# Design review: a minibinder against a bacterial SCP2 domain protein

The target is an SCP2 domain-containing protein from a Gammaproteobacteria bacterium, and the sequence used may be one domain of a longer chain. The binder is a 72-residue helical minibinder.

Target sequence: MKTEQLAKRSLQLEDSFRYNLLPEEPVTFQFIFDSDDTFHLIANHEQFEFRPGIESPPTLTLWLDKHTTIWRLLEGTLDGMTAFMAGQYRADGNIVLSQLLLYLFQSPQALLAHEIKD

Starting design: MKKLFIRFLRYAAKTNRKYFSEEDAKQIALLMKLEAEDEEEFRRYVEEYIEYGDFDEEEAEMFRRIADRILR

Folding the sequences together gives this model.
Amino acid sequence: MKTEQLAKRSLQLEDSFRYNLLPEEPVTFQFIFDSDDTFHLIANHEQFEFRPGIESPPTLTLWLDKHTTIWRLLEGTLDGMTAFMAGQYRADGNIVLSQLLLYLFQSPQALLAHEIKD
Amino acid sequence: MKKLFIRFLRYAAKTNRKYFSEEDAKQIALLMKLEAEDEEEFRRYVEEYIEYGDFDEEEAEMFRRIADRILR
Repeated sequence: MKTEQLAKRSLQLEDSFRYNLLPEEPVTFQFIFDSDDTFHLIANHEQFEFRPGIESPPTLTLWLDKHTTIWRLLEGTLDGMTAFMAGQYRADGNIVLSQLLLYLFQSPQALLAHEIKD
Repeated sequence: MKKLFIRFLRYAAKTNRKYFSEEDAKQIALLMKLEAEDEEEFRRYVEEYIEYGDFDEEEAEMFRRIADRILR
């Protein structure tokens, strides 16, 4: 994804950020895709940002098929535990932290529903 | 109910056999709290994880202490 698209995603998720699920040290989640450009999430207890490319060394790497899969996981429209146990994506190293990542952005569902109504 | 999560816990507990830090305990307890529907289910997850992980007494006591903190 291009820098502008990732910045838009970061802004959209800003109000949903649950920093208390993260360790106190800064973390980097690297997302690698079968055929899409890699990007990563940098986060600490104050802020987060999605950035294009590789940040080395990452705290954790996830391998997925395509960009839409990680966005669906982070938005909660694809169940993370089901997808992981079915082998729909893979996580390197700390698989517990990989599941916590998928709770990191809780959407205010009531606000989204009201924004859609007239 | 959480049959799939129990399978995940069994896998995670055996994967982390070499070293179980306080940060590891905090992370798994947070995940258990997010997955559990009530306190009884949370406490059951904690005890199943200790059982499958084959933790020594010191590790188990540390984990229970952290889990109690997270529950509140």

The starting design lays its first two helices on the target. On helix 1, Leu4, Phe5 and Phe8 sit against the target's Met81 and its neighbors, with Phe8 reaching furthest, to Phe84, Met85, Ile95, Val96 and Gln99. Tyr11 and Ala12 rest on Ile95. On helix 2, Glu23 meets Pro23 of the target, Ile28 covers Val96, and Leu30, Leu31 and Leu34 share Leu21, Gln99, Leu100 and Tyr103. Two polar residues frame this greasy patch: Gln27 hydrogen-bonds to Asn94 and Glu35 to Tyr103.

Both the structures and the outcomes below are computed by a prediction model, not measured, and real binding may differ.

Each candidate is compared with the parent sequence, the best design so far, which begins as the starting design.

## Arginine in place of Leu30, glutamate in place of Leu34

This pair of mutations probably impairs binding severely. In the parent sequence both leucines touch the target's Leu21, and Leu34 also touches Tyr103. With the mutations, the model no longer settles on a placement, so no new contacts can be read. A likely reason is that charged side chains are poorly suited to a greasy surface. The parent sequence stays.

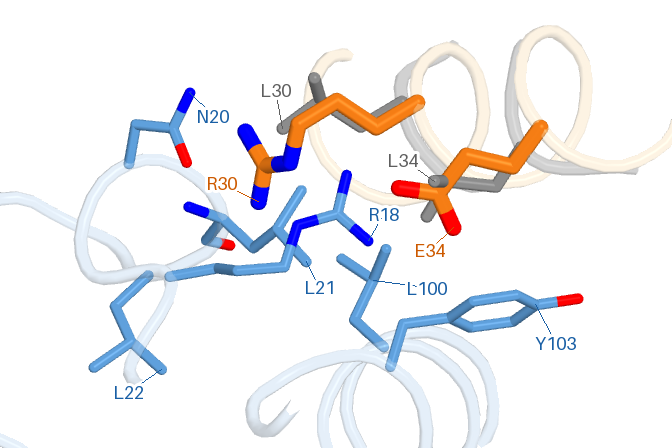
Arginine in place of Leu30 and glutamate in place of Leu34, laid onto the earlier pose near the target's Leu21, Leu100 and Tyr103 (old side chains gray, new ones orange, target residues blue). Throughout, dashed lines are the polar contacts of just the one model drawn; the discussion ignores those that don't recur across predictions.

## Tyrosine in place of Leu4, isoleucine in place of Glu23

Consider tyrosine in place of Leu4 together with isoleucine in place of Glu23. Relative to the parent sequence, the predicted affinity for the target is lowered, though not drastically. Leu4 touches Met81, Thr82 and Met85; Tyr4 keeps only Met85. Ile23 loses the contact with the target's Pro23, and Ala12 lets go of Ile95. The drop may simply reflect this thinner contact, but the two mutations cannot be separated. The parent sequence is unchanged.

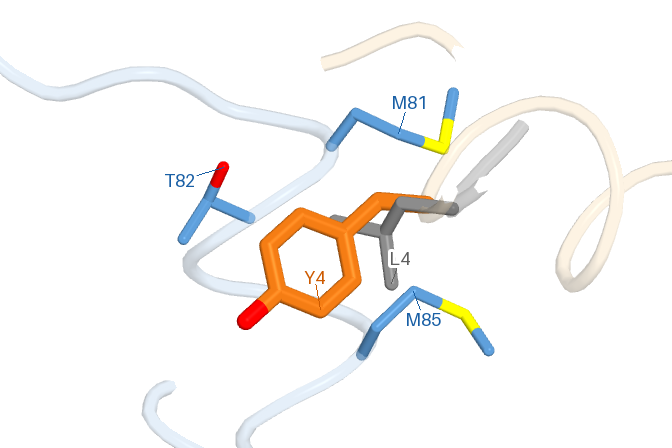
Tyrosine in place of Leu4, beside the target's Met81, Thr82 and Met85.

## Histidine in place of Leu4, glutamine in place of Glu23, isoleucine in place of Leu31, glutamine in place of Glu35

Here the four mutations together lower predicted binding by a wide margin. They replace the contacts of Leu4 with Met81, Thr82 and Met85, of Glu23 with Pro23, of Leu31 with Gln99, Leu100 and Tyr103, and the hydrogen bond from Glu35 to Tyr103. The model gives no trustworthy placement for the replacements. Isoleucine is as greasy as leucine, so lost hydrophobicity at position 31 does not explain the result, and the cause stays open. None of the four is kept.

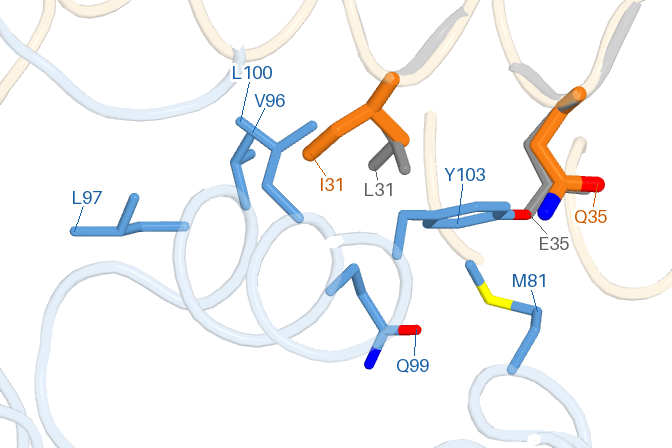
Isoleucine in place of Leu31 and glutamine in place of Glu35, laid onto the earlier pose near the target's Gln99, Leu100 and Tyr103.

## Valine in place of Phe5, aspartate in place of Glu35

According to the structural model, this pair strongly decreases binding to the target. Phe5 lies against Met81, and Glu35 hydrogen-bonds to Tyr103. Both replacements are smaller, so each may fall short of its partner. That remains an inference, because the predicted complex loses its definition and shows no dependable contacts. The parent sequence carries on as before.

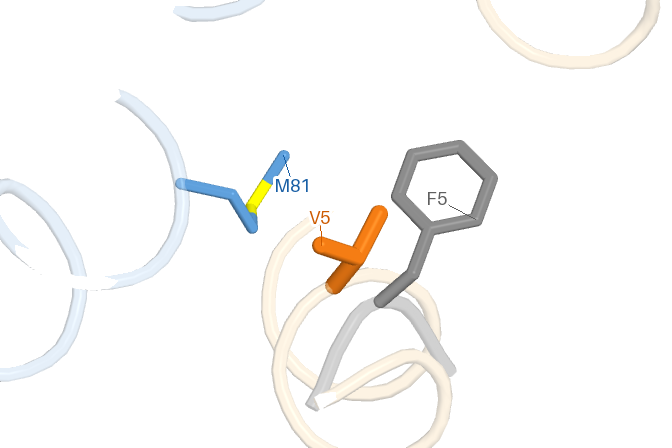
Valine in place of Phe5, laid onto the earlier pose beside the target's Met81.

## Tyrosine in place of Phe5, tryptophan in place of Gln27, valine in place of Leu30, histidine in place of Leu31

For these four mutations, the modelled consequence for complex formation with the target is a large loss. Gln27 had both a hydrogen bond to Asn94 and a contact with Leu100, while Leu30 met Leu21, Leu31 met Gln99, Leu100 and Tyr103, and Phe5 met Met81. The new binding pose is too uncertain to interpret. Histidine's polar ring may be a poor substitute for leucine beside Leu100, but the other three changes could matter as much. The candidate is set aside.

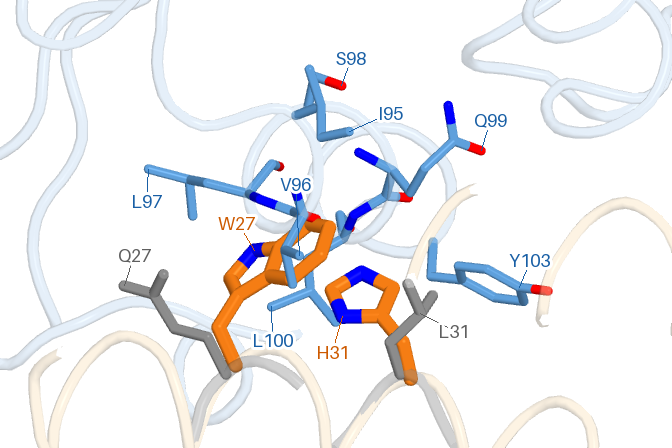
Tryptophan in place of Gln27 and histidine in place of Leu31, laid onto the earlier pose near the target's Val96, Gln99, Leu100 and Tyr103.

## Valine in place of Arg7, serine in place of Gln27, methionine in place of Leu31, phenylalanine in place of Leu34

This set of mutations probably impairs binding, and heavily. Arg7 makes only a marginal contact with Met85, but the other three positions are well engaged: Gln27 with Asn94 and Leu100, Leu31 with Gln99, Leu100 and Tyr103, and Leu34 with Leu21 and Tyr103. Serine is much shorter than glutamine and may not reach Asn94. The model cannot place this binder reliably, so the share of each mutation is unknown. The parent sequence holds.

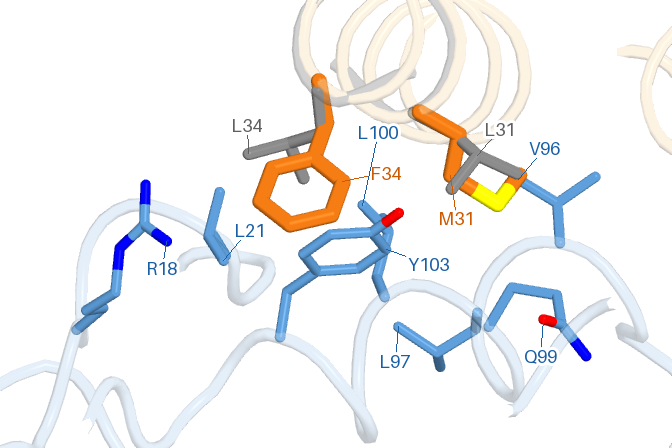
Methionine in place of Leu31 and phenylalanine in place of Leu34, laid onto the earlier pose near the target's Leu21, Leu100 and Tyr103.

## Glutamate in place of Leu30, phenylalanine in place of Leu31, glutamine in place of Leu34, arginine in place of Glu35

Consider these four neighboring mutations on helix 2. Relative to the parent sequence, the predicted affinity for the target is greatly lowered. The three leucines cover Leu21, Gln99, Leu100 and Tyr103, and Glu35 hydrogen-bonds to Tyr103. Putting a charge at position 30 and a polar amide at 34 probably weakens the greasy contact with Leu21. No firm pose emerges to test this, and nothing is carried forward.

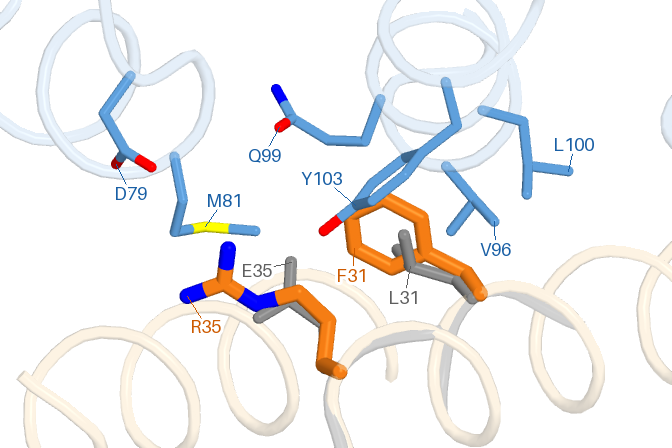
Phenylalanine in place of Leu31 and arginine in place of Glu35, laid onto the earlier pose near the target's Val96, Gln99, Leu100 and Tyr103.

## Phenylalanine in place of Leu4, methionine in place of Arg7, leucine in place of Phe8, methionine in place of Leu34

Here the four mutations sharply lower predicted binding, although every new side chain is hydrophobic. Phe8 is the broadest contact on helix 1, touching Met81, Phe84, Met85, Ile95, Val96 and Gln99. Leucine is smaller and has no aromatic ring, so it may fill that space less well. Changes at Leu4, Arg7 and Leu34 are mixed in, and the predicted placement is unreliable. The parent sequence remains.

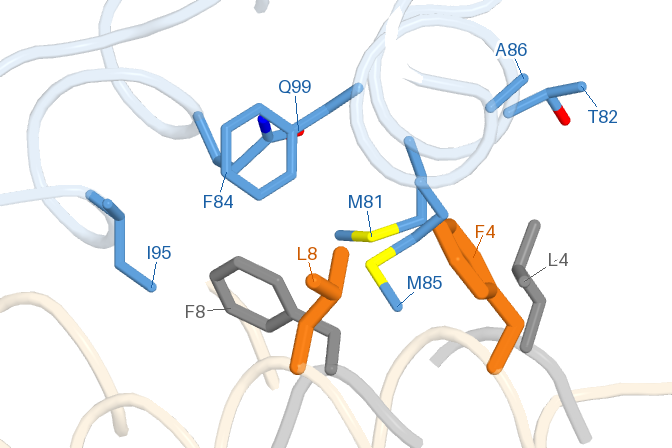
Phenylalanine in place of Leu4 and leucine in place of Phe8, laid onto the earlier pose near the target's Met81, Phe84, Met85 and Ile95.

## Methionine in place of Phe8, valine in place of Ile28, tyrosine in place of Leu34, tyrosine in place of Glu35

According to the structural model, these mutations decrease binding to the target by a large amount. Phe8 again gives up its aromatic ring, this time for a flexible chain, which may cover its six target neighbors less well. Ile28 had touched Val96, Leu34 had touched Leu21 and Tyr103, and Glu35 had bonded to Tyr103. With the complex poorly resolved, blame cannot be divided among them. The parent sequence is retained.

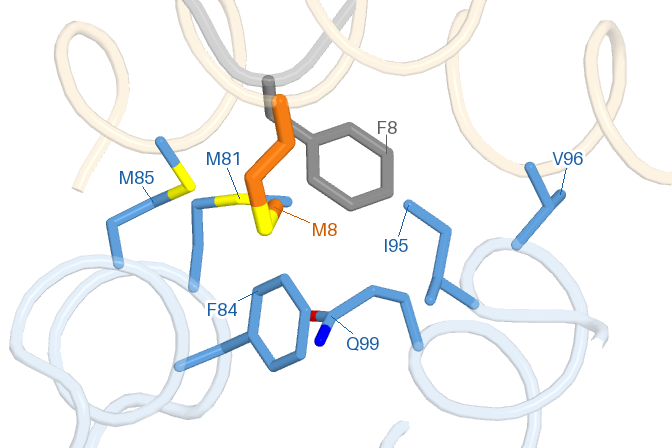
Methionine in place of Phe8, laid onto the earlier pose near the target's Met81, Phe84, Met85, Ile95 and Val96.

## Valine in place of Leu4, leucine in place of Ala12

For this pair, the modelled consequence for complex formation with the target is essentially no difference. Val4 keeps Met81 and Met85 but loses Thr82. Leu12 keeps Ile95 and adds Val96, which Leu31 now touches too, while Phe8 withdraws from it. A smaller side chain at one position and a larger one at the other may roughly offset each other. With no clear gain, the parent sequence stays in place.

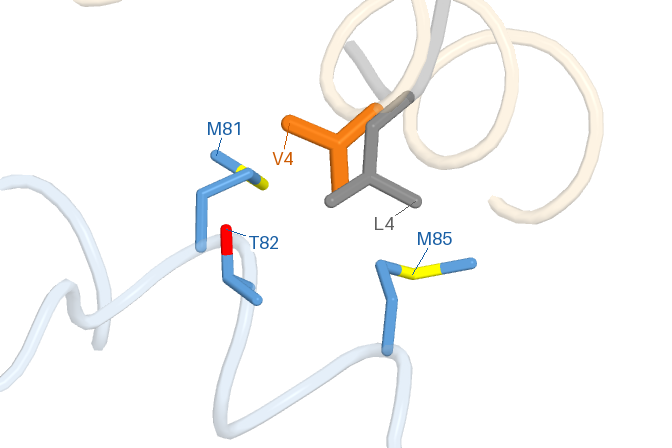
Valine in place of Leu4, beside the target's Met81, Thr82 and Met85.

## Methionine in place of Leu4, tyrosine in place of Phe8, proline in place of Tyr11, valine in place of Leu34

This combination probably impairs binding very strongly. It changes three helix 1 residues that line Met81, Met85 and Ile95, plus Leu34, which touches Leu21 and Tyr103. Proline generally disrupts the middle of a helix, so Pro11 may disturb the whole contacting face. The model offers no convincing pose, and the other mutations may contribute. All four are dropped.

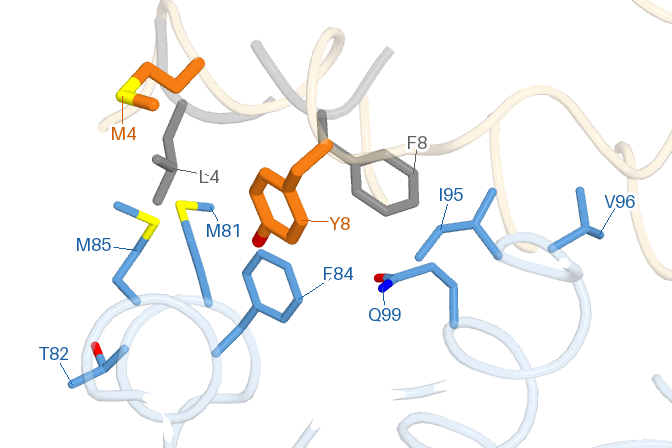
Methionine in place of Leu4 and tyrosine in place of Phe8, near the target's Met81, Phe84, Met85 and Ile95.

## Isoleucine in place of Leu34, glutamine in place of Glu35

Consider isoleucine in place of Leu34 with glutamine in place of Glu35. Relative to the parent sequence, the predicted affinity for the target is raised. Ile34 keeps Leu21 and Tyr103, and Gln35 keeps the hydrogen bond to Tyr103. Elsewhere, the binder's Asn16 gains hydrogen bonds to Asn94 and to the backbone of Ile95. In exchange, Gln27 loses its bond to Asn94, Phe8 loses Val96 and Leu31 loses Tyr103. The new polar contacts may outweigh those losses, but the two mutations are not isolated. Both are carried forward in the new parent sequence.

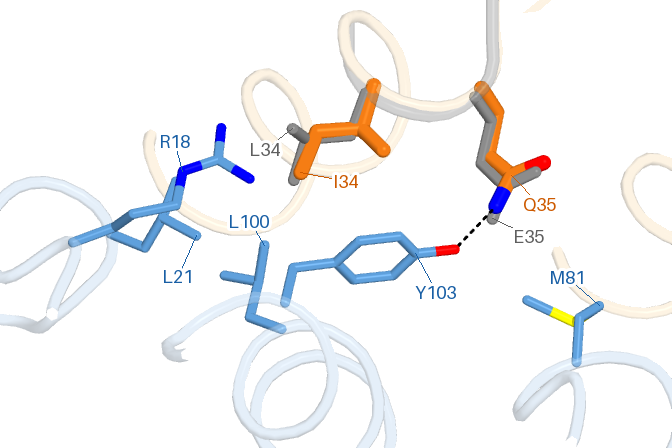
Isoleucine in place of Leu34 and glutamine in place of Glu35, near the target's Leu21, Leu100 and Tyr103.

## Glycine in place of Ala12, tyrosine in place of Gln35

Here the two mutations greatly lower predicted binding. Ala12 touches Ile95, and Gln35 hydrogen-bonds to Tyr103. Glycine has no side chain to offer Ile95, which may be part of the problem; the bulkier Tyr35 may be another. The model does not hold the binder in a defined position, so neither can be singled out. The parent sequence keeps Ala12 and Gln35.

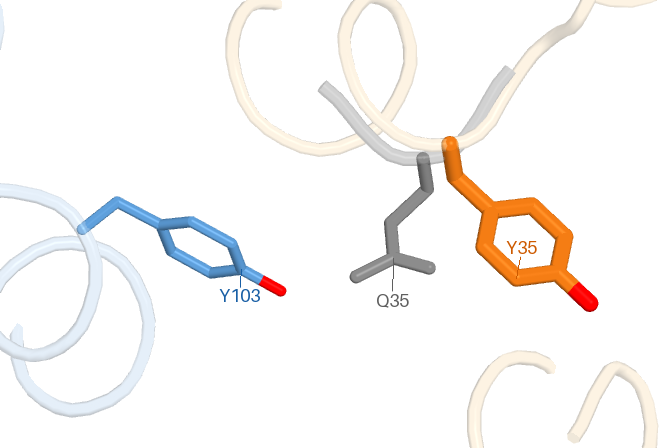
Tyrosine in place of Gln35, laid onto the earlier pose beside the target's Tyr103.

## Glutamine in place of Leu4, leucine in place of Tyr11, glutamine in place of Thr15, lysine in place of Glu37

According to the structural model, these four mutations increase binding to the target. Gln4 keeps Met81 and Met85 and adds a hydrogen bond to Thr82. Leu11 trades Tyr11's contacts with Phe84 and Ile95 for Met85. Thr15 was only grazing Ile95, whereas Gln15 rests on it and hydrogen-bonds to the backbone of Gly93 and Ile95. Gln27 regains Asn94, while Asn16 gives up its bonds there. Position 37 touches nothing before or after. The longer, polar glutamines may account for the gain, though no mutation is tested alone. All four join the parent sequence.

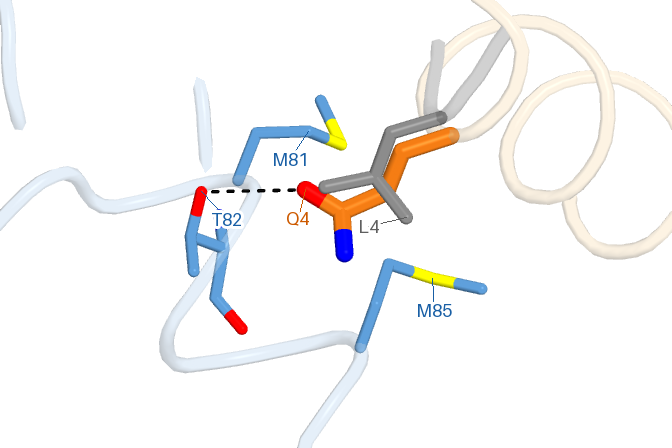
Glutamine in place of Leu4, beside the target's Met81, Thr82 and Met85.

## Proline in place of Leu11, serine in place of Ala12, tyrosine in place of Glu23, serine in place of Leu30

For this set, the modelled consequence for complex formation with the target is a large loss. Leu11 had touched Met85, Ala12 Ile95, Glu23 Pro23, and Leu30 both Leu21 and Leu100. Proline within helix 1 is a plausible culprit, but small, polar Ser30 is also a poor match for two leucines. The modelled pose is too vague to decide between them. The parent sequence is kept.

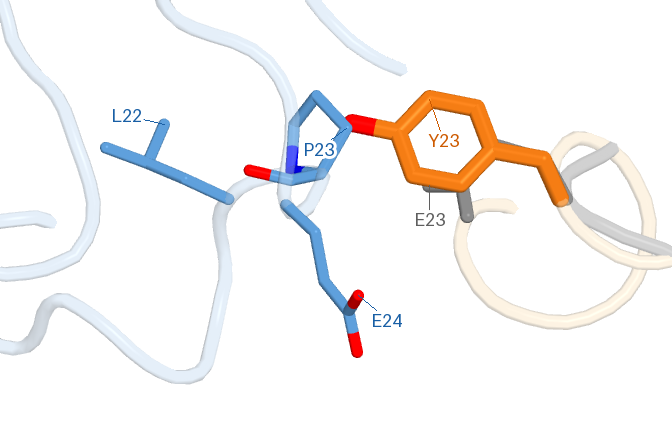
Tyrosine in place of Glu23, laid onto the earlier pose near the target's Leu22, Pro23 and Glu24.

## Phenylalanine in place of Tyr49, leucine in place of Phe63

This pair probably impairs binding, by a clear but not extreme amount. Tyr49 on helix 3 and Phe63 on helix 4 have no steady contact with the target, and neither do their replacements. The interface contacts therefore do not explain the result. Tyr49 and Phe63 remain in the parent sequence.

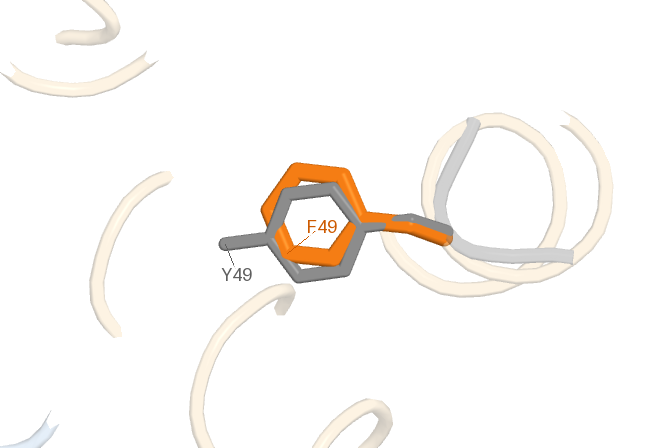
Phenylalanine in place of Tyr49, with the old binder laid onto the new pose and no target residue close enough to be drawn.

## Asparagine in place of Gln15, lysine in place of Leu30

Consider asparagine in place of Gln15 with lysine in place of Leu30. Relative to the parent sequence, the predicted affinity for the target is lowered substantially. Gln15 bonds to the backbone of Gly93 and Ile95, and Leu30 touches Leu21 and Leu100. Asparagine is shorter, and lysine brings a charge to a greasy site; either could be harmful. The model finds no stable arrangement that would tell them apart, and neither mutation is adopted.

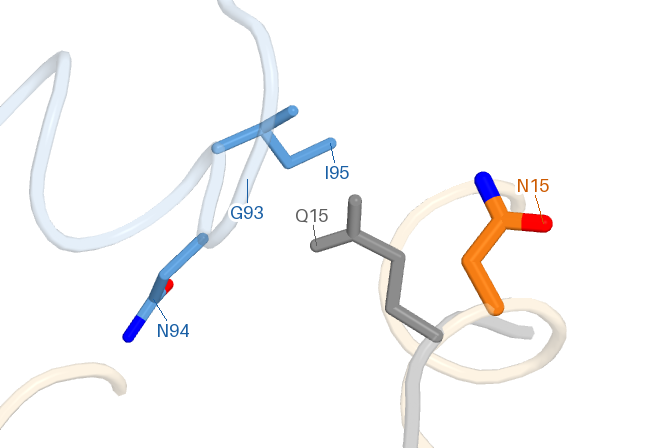
Asparagine in place of Gln15, laid onto the earlier pose near the target's Gly93, Asn94 and Ile95.

## The best design

The best predicted design is the parent sequence that carries Gln4, Leu11, Gln15, Ile34, Gln35 and Lys37. Its computed interface is well defined, and it is predicted to bind better than the starting design.

Final design: MKKQFIRFLRLAAKQNRKYFSEEDAKQIALLMKIQAKDEEEFRRYVEEYIEYGDFDEEEAEMFRRIADRILR

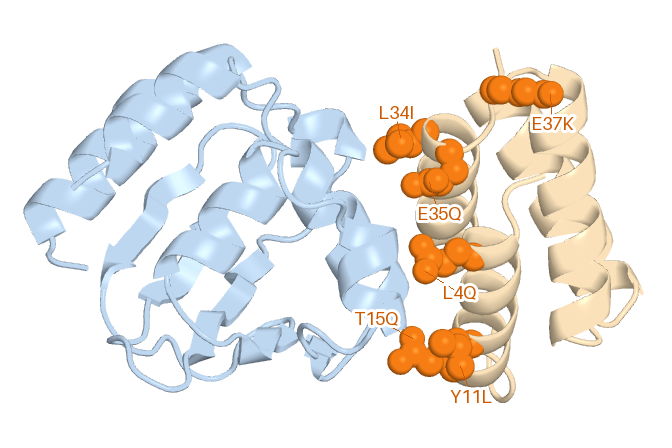
The whole final complex, with the target in pale blue, the binder in pale orange, and the side chains that differ from the start as orange spheres.

## What this target wants from a binder

The predictions favor two helices that cover a greasy patch and use a few neutral polar side chains at its edges.

On helix 1, Phe8 is the broad central contact. Leucine, methionine and tyrosine there all appear in much weaker candidates, always alongside other mutations, so keeping phenylalanine is the cautious choice. Phe5 deserves similar care beside Met81. Position 4 is more tolerant: valine appears in a neutral pair, and glutamine, which can reach Thr82, in an improved set. Position 12 accepts leucine in that neutral pair, while glycine and serine occur only in poor candidates. Gln15 suits the exposed backbone around Gly93 and Ile95. Proline at position 11 is best avoided.

On helix 2, Leu30 and Leu31 look worth keeping. Every replacement tried at either position comes with a large predicted loss, though never alone. Charge at position 30 is an especially poor match for Leu21 and Leu100. Position 34 wants a greasy side chain, and isoleucine is the only replacement found in an improved candidate; other hydrophobic choices there do poorly in combination. Gln27 suits Asn94 and Leu100. At position 35, glutamine keeps the bond to Tyr103 and features in the first improvement, although it also appears in one failed set of four.

Finally, residues away from the interface are not free to change: the pair at Tyr49 and Phe63 lowers predicted binding without touching the target. Since most mutations were tried in groups, testing them singly would be the most informative next step.